# Fitting a minibinder to a charged surface on aspartate racemase

A surface that mixes charged and greasy side chains poses a double problem: a binder must cover the hydrocarbon without stranding a charge away from water or a partner. This site, on aspartate racemase from an unclassified Lacinutrix, combines lysine- and glutamate-rich helices with loops carrying valine and isoleucine. All structures and binding effects here are model predictions and should not be taken as experimental results.

Target sequence: MQNKLVILGLGVKSTLFYQKTLHDLYFKKYRSYSTCPFILKQINFNTINPYLPNGHDIIAPILKNTLENYNSSKINLLVPNITLHNILDTLDFKLNIIHPIKLLEKKTRNSVINKCVVFGTRHTKANSSIGKALQFSNIQIIGLNKDEVSFLDVLRQAVYNGTETLQDINKYNQLLKEYSEEYLVIIACSELSVINTNHTINIIDLARMQCEEAVLTV

Starting 70-residue minibinder: MSEAEKFFETPEGKKILKKIAAEMMGEDEDFYKEDYMEANPGASEEDFEESQANDVRRLLKARIREAEKQ

In silico complex, binder last:
Amino acid sequence: MQNKLVILGLGVKSTLFYQKTLHDLYFKKYRSYSTCPFILKQINFNTINPYLPNGHDIIAPILKNTLENYNSSKINLLVPNITLHNILDTLDFKLNIIHPIKLLEKKTRNSVINKCVVFGTRHTKANSSIGKALQFSNIQIIGLNKDEVSFLDVLRQAVYNGTETLQDINKYNQLLKEYSEEYLVIIACSELSVINTNHTINIIDLARMQCEEAVLTV
Amino acid sequence: MSEAEKFFETPEGKKILKKIAAEMMGEDEDFYKEDYMEANPGASEEDFEESQANDVRRLLKARIREAEKQ
């Protein structure tokens, strides 16, 4: 494999988490003093985040300009933001995006499991790219109740700000475990991946899955 | 417990659950195994396989109950 791995550095917690996860997975695979080789292209996330999810006309040119020097079929791109992929998909790049939705489709294709819950942002909807991928795989999304949606949305923002509490992290991981007893659980927000301690077959952590794919292709 | 659920308690059924778990893990199986061994020091490879099969059994329980209502 001759492709280089490039990380588009965005939010602080998610970008650090992806780098740490890549190194952890790479070390587990190769041991010794192995570290995952990659290039970090960090940008100021404040140029993008205020315009998510709907600010295509502002965000798209920034992405195109930022990634111009990496636009090669010999580059694998890892983007530590699930939502941004909707905009990335509208841009005609030569580089290979390690795409969380395509990985989800691959993971769930021909699945015998037909029900899931999605742990994402308040804006994660059935008609989103995630919802469409799951519907294509004949997986029914079971809705979280209003208090659970609010809790997850507040918690992911707290993680971004570094204000999350151990109590809320424990509550989150217990909720993950409880849902995973009956449903496939999909973690569709990188800040929620940061605090996830459940690494089992019945929990699909999109950020971790992106990192796993990156390590397998480096 | 339904007849389908009873089947998955047999040796034949458990073998099928292990196969399904392996297929679900796919190319990532070594990552799942390493995570399991880290959380469960001293566990055997058989312990890992049984753990994954049990996760599949739990997930299938909901599908079996749904099919039985139709």

Each round makes substitutions in the binder and compares the variant with the baseline, the best design so far.

## 1. What does leucine do in place of an interface aspartate?

D28L replaces a helix 3 aspartate that forms a salt bridge with target K107 while lying against the like-charged E212.

Result: D28L is predicted to be damaging, and the baseline stays. The variant cannot be placed reliably on the target. Pairing with K107 probably outweighs any repulsion from E212.

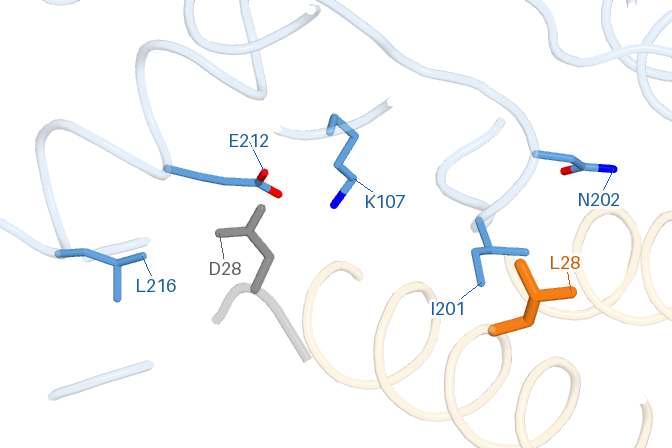
D28L, overlaid on the earlier pose near target K107 and E212, with the old side chain gray, the new one orange and target residues blue. Throughout, dashed lines are the polar contacts of just the one model drawn; some don't hold up in repeat predictions, and the text doesn't count them.

## 2. What happens when two polar side chains become alanine?

In E34A/Q52A, the glutamate touches target K28 and pairs with target R31, while the helix 4 glutamine only grazes target I201.

Result: The pair is a predicted gain and becomes the baseline. A34 still touches K28 without the salt bridge, and A52 still grazes I201. Alanine may stabilize both helices, but neither substitution can be credited alone.

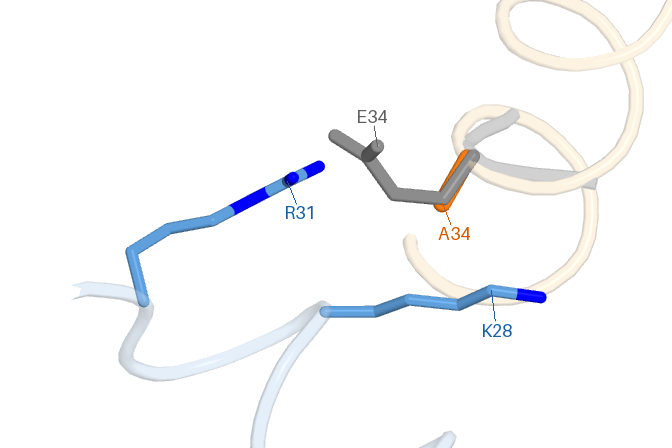
E34A beside target K28 and R31.

## 3. How do larger hydrophobic residues fit by the target's loops?

A21V/L60F enlarges a helix 2 alanine that brushes target I201 and a helix 4 leucine resting on target V112 and I113.

Result: The variant is predicted to bind worse and is dropped. V21 meets I201 more fully, but F60 contacts only V112, and binder R58 loses a salt bridge to target E181. The extra bulk may shift helix 4.

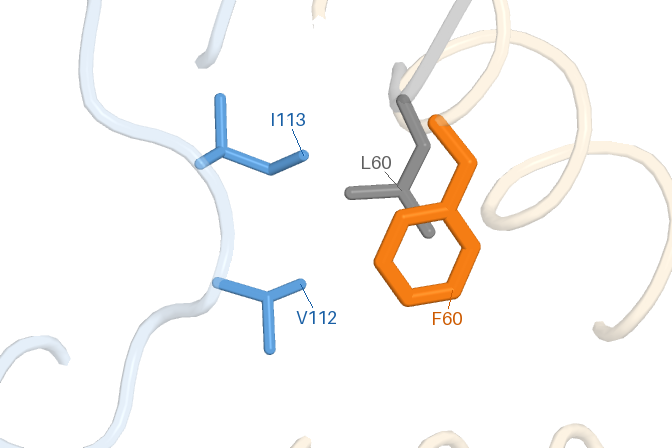
L60F beside target V112 and I113.

## 4. How does an aromatic ring suit position 20?

I20F replaces a helix 2 isoleucine that makes only light contact with target V112 in the baseline.

Result: I20F is predicted to be tolerated, with no clear gain, so isoleucine stays. The ring lies more fully against V112, which suggests there is room here but little reward for filling it.

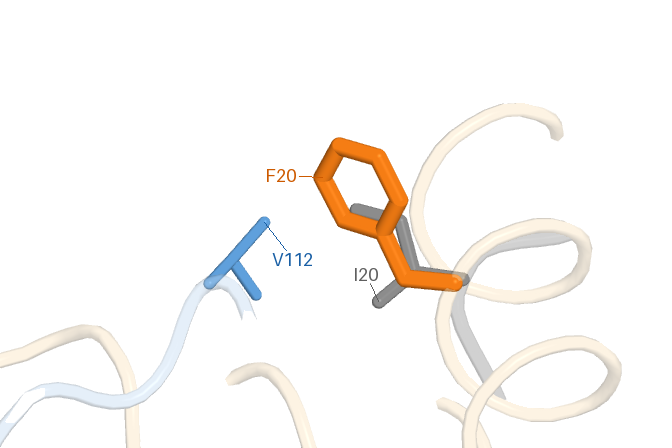
I20F beside target V112.

## 5. What follows from reversing a loop charge?

A21Q/E27R puts a polar residue at the alanine near target I201 and reverses a loop glutamate that pairs with target K106, close to E213.

Result: This is a predicted loss, leaving the baseline unchanged. No reliable pose emerges. Arginine could repel K106, or glutamine could crowd I201.

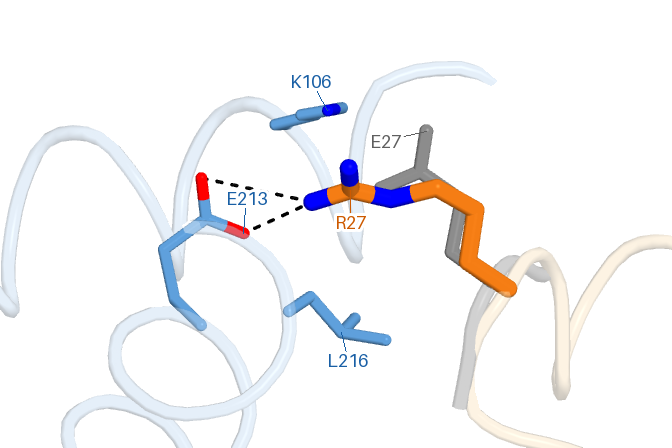
E27R near target K106 and E213.

## 6. What do an amide and a hydroxyl do on helix 3?

D28N/F31Y neutralizes the partner of target K107 and adds a hydroxyl to the phenylalanine nestled among target L25, E212, V215 and L216.

Result: The variant is a poorer predicted binder and is set aside. Its placement is uncertain. As in round 1, losing the charge at 28 may matter, though a hydroxyl could also fit poorly in the largely greasy patch.

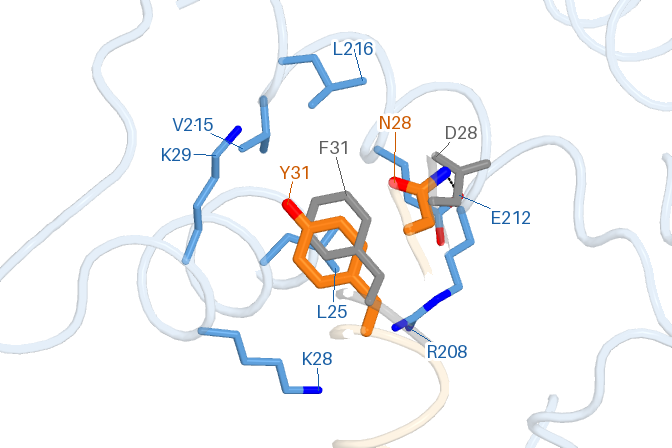
D28N/F31Y with target L25, E212, V215 and L216.

## 7. What about a shorter acid and a longer hydrophobe?

E27D/A52M shortens the partner of target K106 and extends the alanine at the fringe of target I201.

Result: The pair is predicted to be neutral and is not kept. D27 holds the salt bridge and is no longer close to E213, while M52 still only skims I201. Charge seems more important than length at 27.

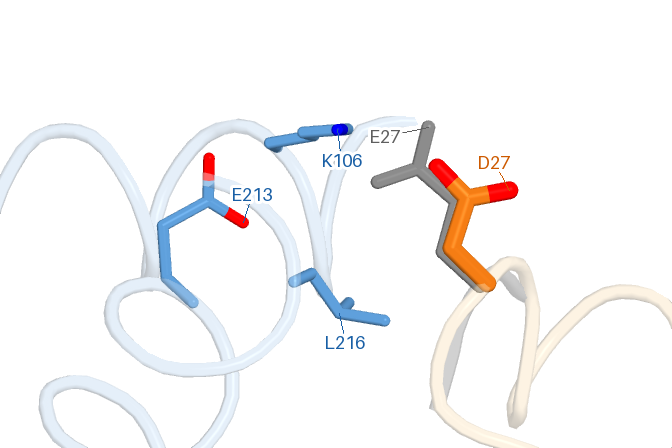
E27D near target K106 and E213.

## 8. What happens when two leucines shrink?

L59S/L60G trims neighbors on helix 4. L59 contacts target I113, Y183 and N202, and L60 covers target V112 and I113.

Result: The predicted loss is large, and both leucines stay. The variant has no dependable pose. It probably gives up hydrophobic burial, and glycine may also weaken the helix.

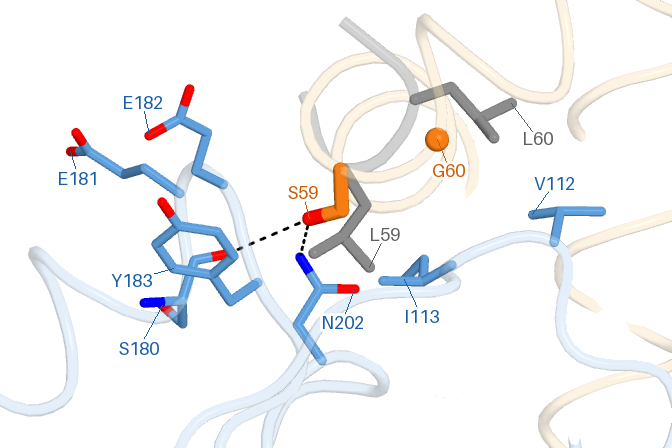
L59S/L60G with target V112, I113, Y183 and N202.

## 9. How do asparagine and tryptophan suit the area around target I201?

M25N/Y32W changes two residues that contact target I201 and hydrogen-bond to K107, M25 through its backbone. Y32 also touches target T200.

Result: The variant is predicted to bind far worse and is discarded. Its position on the target is unresolved. Asparagine may cover I201 poorly, or tryptophan may be too large.

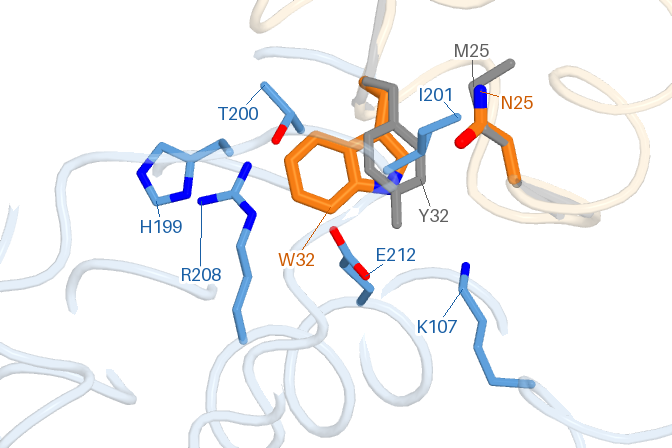
M25N/Y32W, overlaid on the earlier pose, near target K107, T200 and I201.

## 10. What does glutamine do in place of arginine?

R63Q removes the charge from a helix 4 residue that hydrogen-bonds to the backbone of target V112 and leans on N114.

Result: R63Q is predicted to be strongly advantageous and becomes the baseline. Glutamine hydrogen-bonds to the backbone of both V112 and N114. Binder I20 settles against V112, while L60 loses that contact. A smaller, neutral side chain may sit more easily by a loop that leads into target K115.

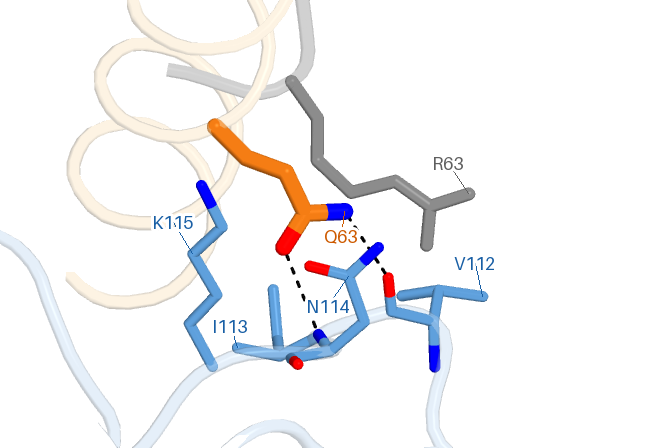
R63Q beside target V112, I113, N114 and K115.

## 11. Does position 63 need its hydrogen bonds?

Q63M exchanges the amide bonded to the backbone of target V112 and N114 for a nonpolar side chain.

Result: Methionine is predicted to be tolerated, with no advantage, so glutamine stays. It lies along V112, I113 and N114 without those bonds. Packing may compensate, or the gain in round 10 may owe more to removing arginine than to adding an amide.

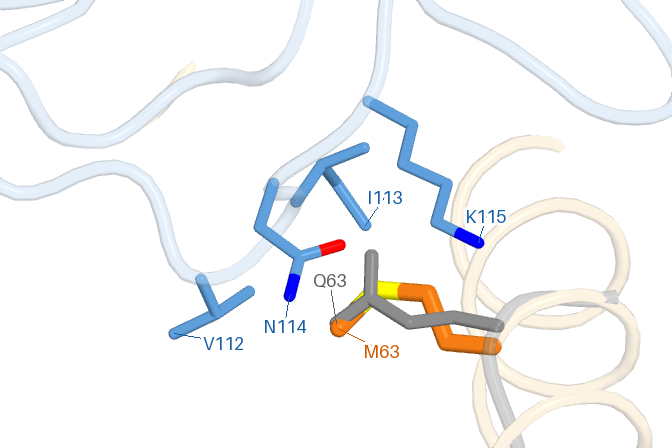
Q63M beside target V112, I113 and N114.

## 12. What does extra reach do at position 30?

D30E lengthens a helix 3 acid that has no consistent contact with the target.

Result: Predicted binding is essentially unchanged, and D30 remains. E30 pairs with target K29, while binder D35 loses contact with target H199. A peripheral salt bridge probably earns little in competition with water.

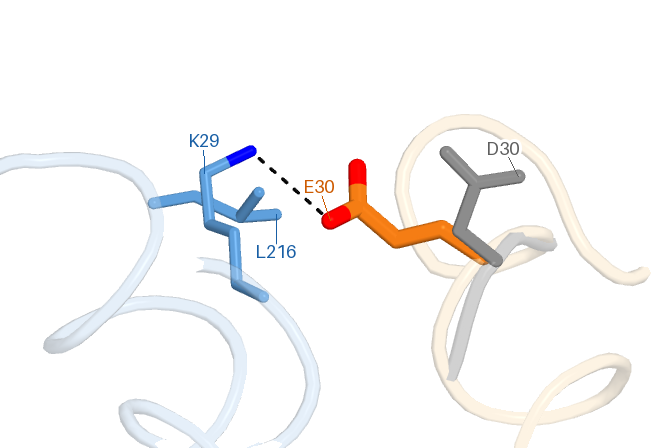
D30E near target K29 and L216.

## 13. How does a smaller ring suit position 32?

Y32H replaces the tyrosine that hydrogen-bonds to target K107 and rests against T200 and I201.

Result: Y32H is predicted to be tolerated but no better, so tyrosine stays. Histidine keeps the I201 contact and bonds to the backbone of target H199 instead. Binder D55 gains a backbone hydrogen bond with target N202, and D35 loses its H199 contact. The tyrosine's bond to K107 appears replaceable.

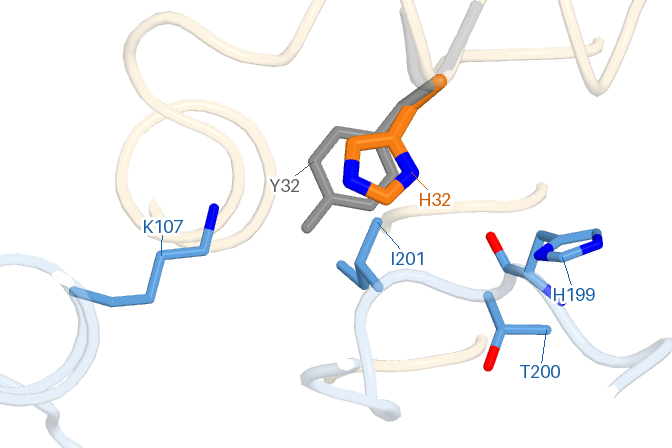
Y32H with target K107, H199, T200 and I201.

## 14. Does a residue away from the interface matter?

F8L changes a helix 1 phenylalanine that makes no lasting contact with the target.

Result: F8L is a predicted gain and joins the baseline. Leucine makes no lasting contact either, so the interface does not explain the outcome. An effect on the binder's own fold is possible.

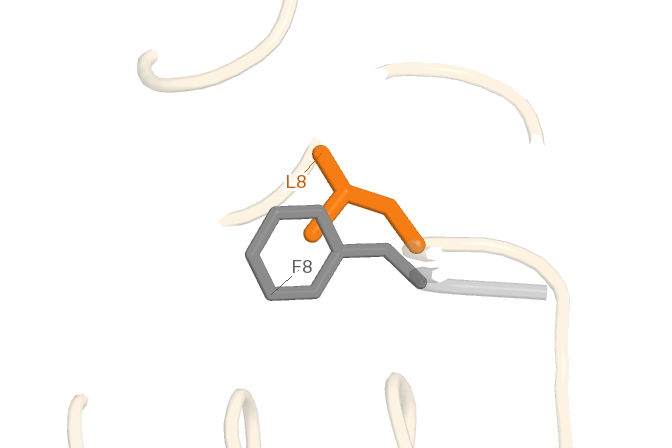
F8L, with no target residue close enough to be drawn.

## 15. What happens when two charges leave helix 4?

D55Y/R58A replaces an aspartate lying against target I201 and N202 and an arginine that now only brushes target E181.

Result: The pair is predicted to be severely damaging and is dropped. No trustworthy pose is found. Since R58 contributes little contact, a poor fit of tyrosine against the loop is the likelier cause, though it is not tested alone.

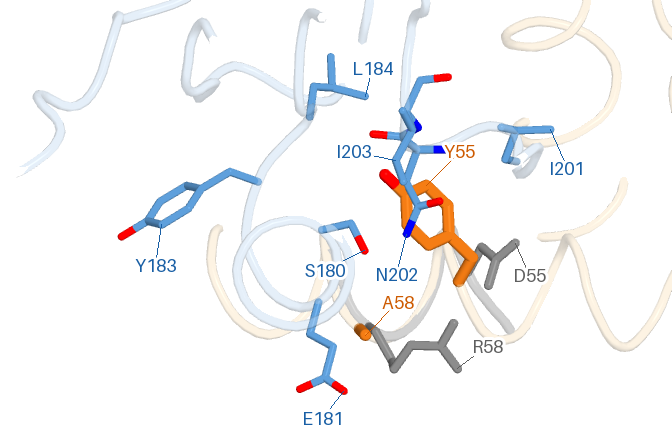
D55Y/R58A, overlaid on the earlier pose, near target E181, I201 and N202.

## 16. How do methionine and glutamine fit at 20 and 55?

I20M/D55Q changes the isoleucine on target V112 and the aspartate on target I201 and N202.

Result: The variant is a much poorer predicted binder, and the baseline holds. M20 keeps the V112 contact. Q55 leaves N202 for T200 and bonds to the I201 backbone, while binder M24 loses contact with I201. Together with round 15, this suggests that 55 needs a short or acidic side chain, although both rounds include a second substitution.

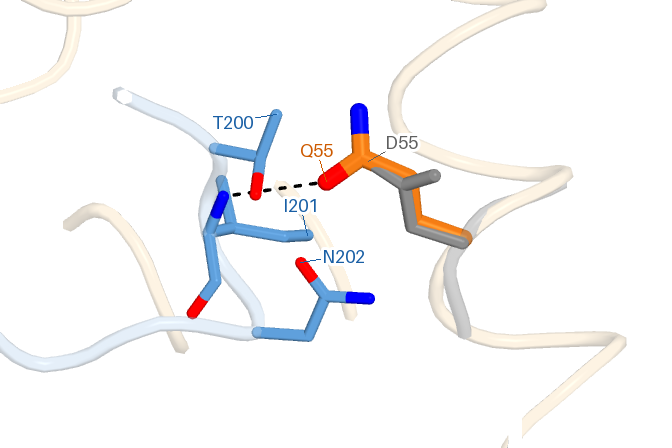
D55Q beside target T200, I201 and N202.

## 17. How do polar groups fare beside target V112 and I113?

I20E/L60Y puts an acid at the isoleucine touching target V112 and a tyrosine at the leucine touching target I113.

Result: The variant is predicted to bind worse and is not adopted. E20 only skims N110, S111 and V112, although Y60 reaches both V112 and I113 and binder V56 gains contact with target I201. The charge may suit valine poorly, or a ring at 60 may be awkward, as is also possible in round 3.

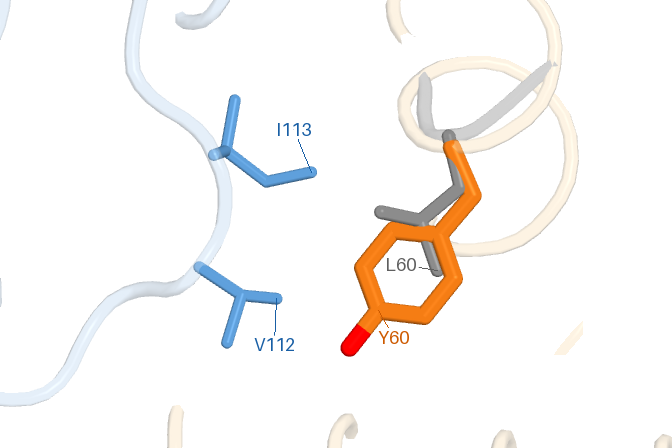
L60Y beside target V112 and I113.

## What this target wants from a binder

The best design is the baseline from round 14, carrying F8L/E34A/Q52A/R63Q. It is predicted to bind far better than the starting design, with a confidently modelled interface.

Final sequence: MSEAEKFLETPEGKKILKKIAAEMMGEDEDFYKADYMEANPGASEEDFEESAANDVRRLLKAQIREAEKQ

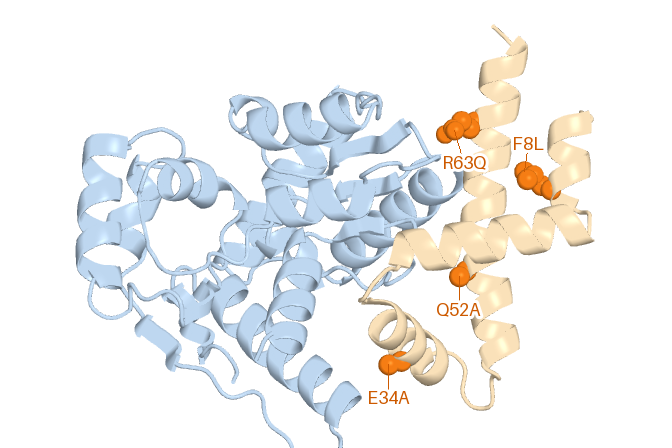
The final complex, with the target pale blue, the binder pale orange and side chains that differ from the start as orange spheres.

The predictions favor hydrophobic cover in three places: binder F31 against target L25, V215 and L216; M24, M25 and a modest ring at 32 against target I201; and I20, L59 and L60 along target V112 and I113. Position 63 does best uncharged, as glutamine or methionine.

Around these patches, the favored design sets acids against the target's positive charges. Binder 27, as glutamate or aspartate, pairs with K106, and D28 pairs with K107. Binder D35, E38 and E66, never substituted, serve target K28, R208 and K115. Peripheral salt bridges, such as those from binder 30 and 34, appear dispensable.

The clearest predicted liabilities are leucine at 28 and arginine at 63. Evidence from paired substitutions also argues against shrinking the leucines at 59 and 60, replacing D55 with a larger neutral residue, placing a ring at 60, reversing the charge at 27, or combining a polar residue at 25 with a bulkier ring at 32.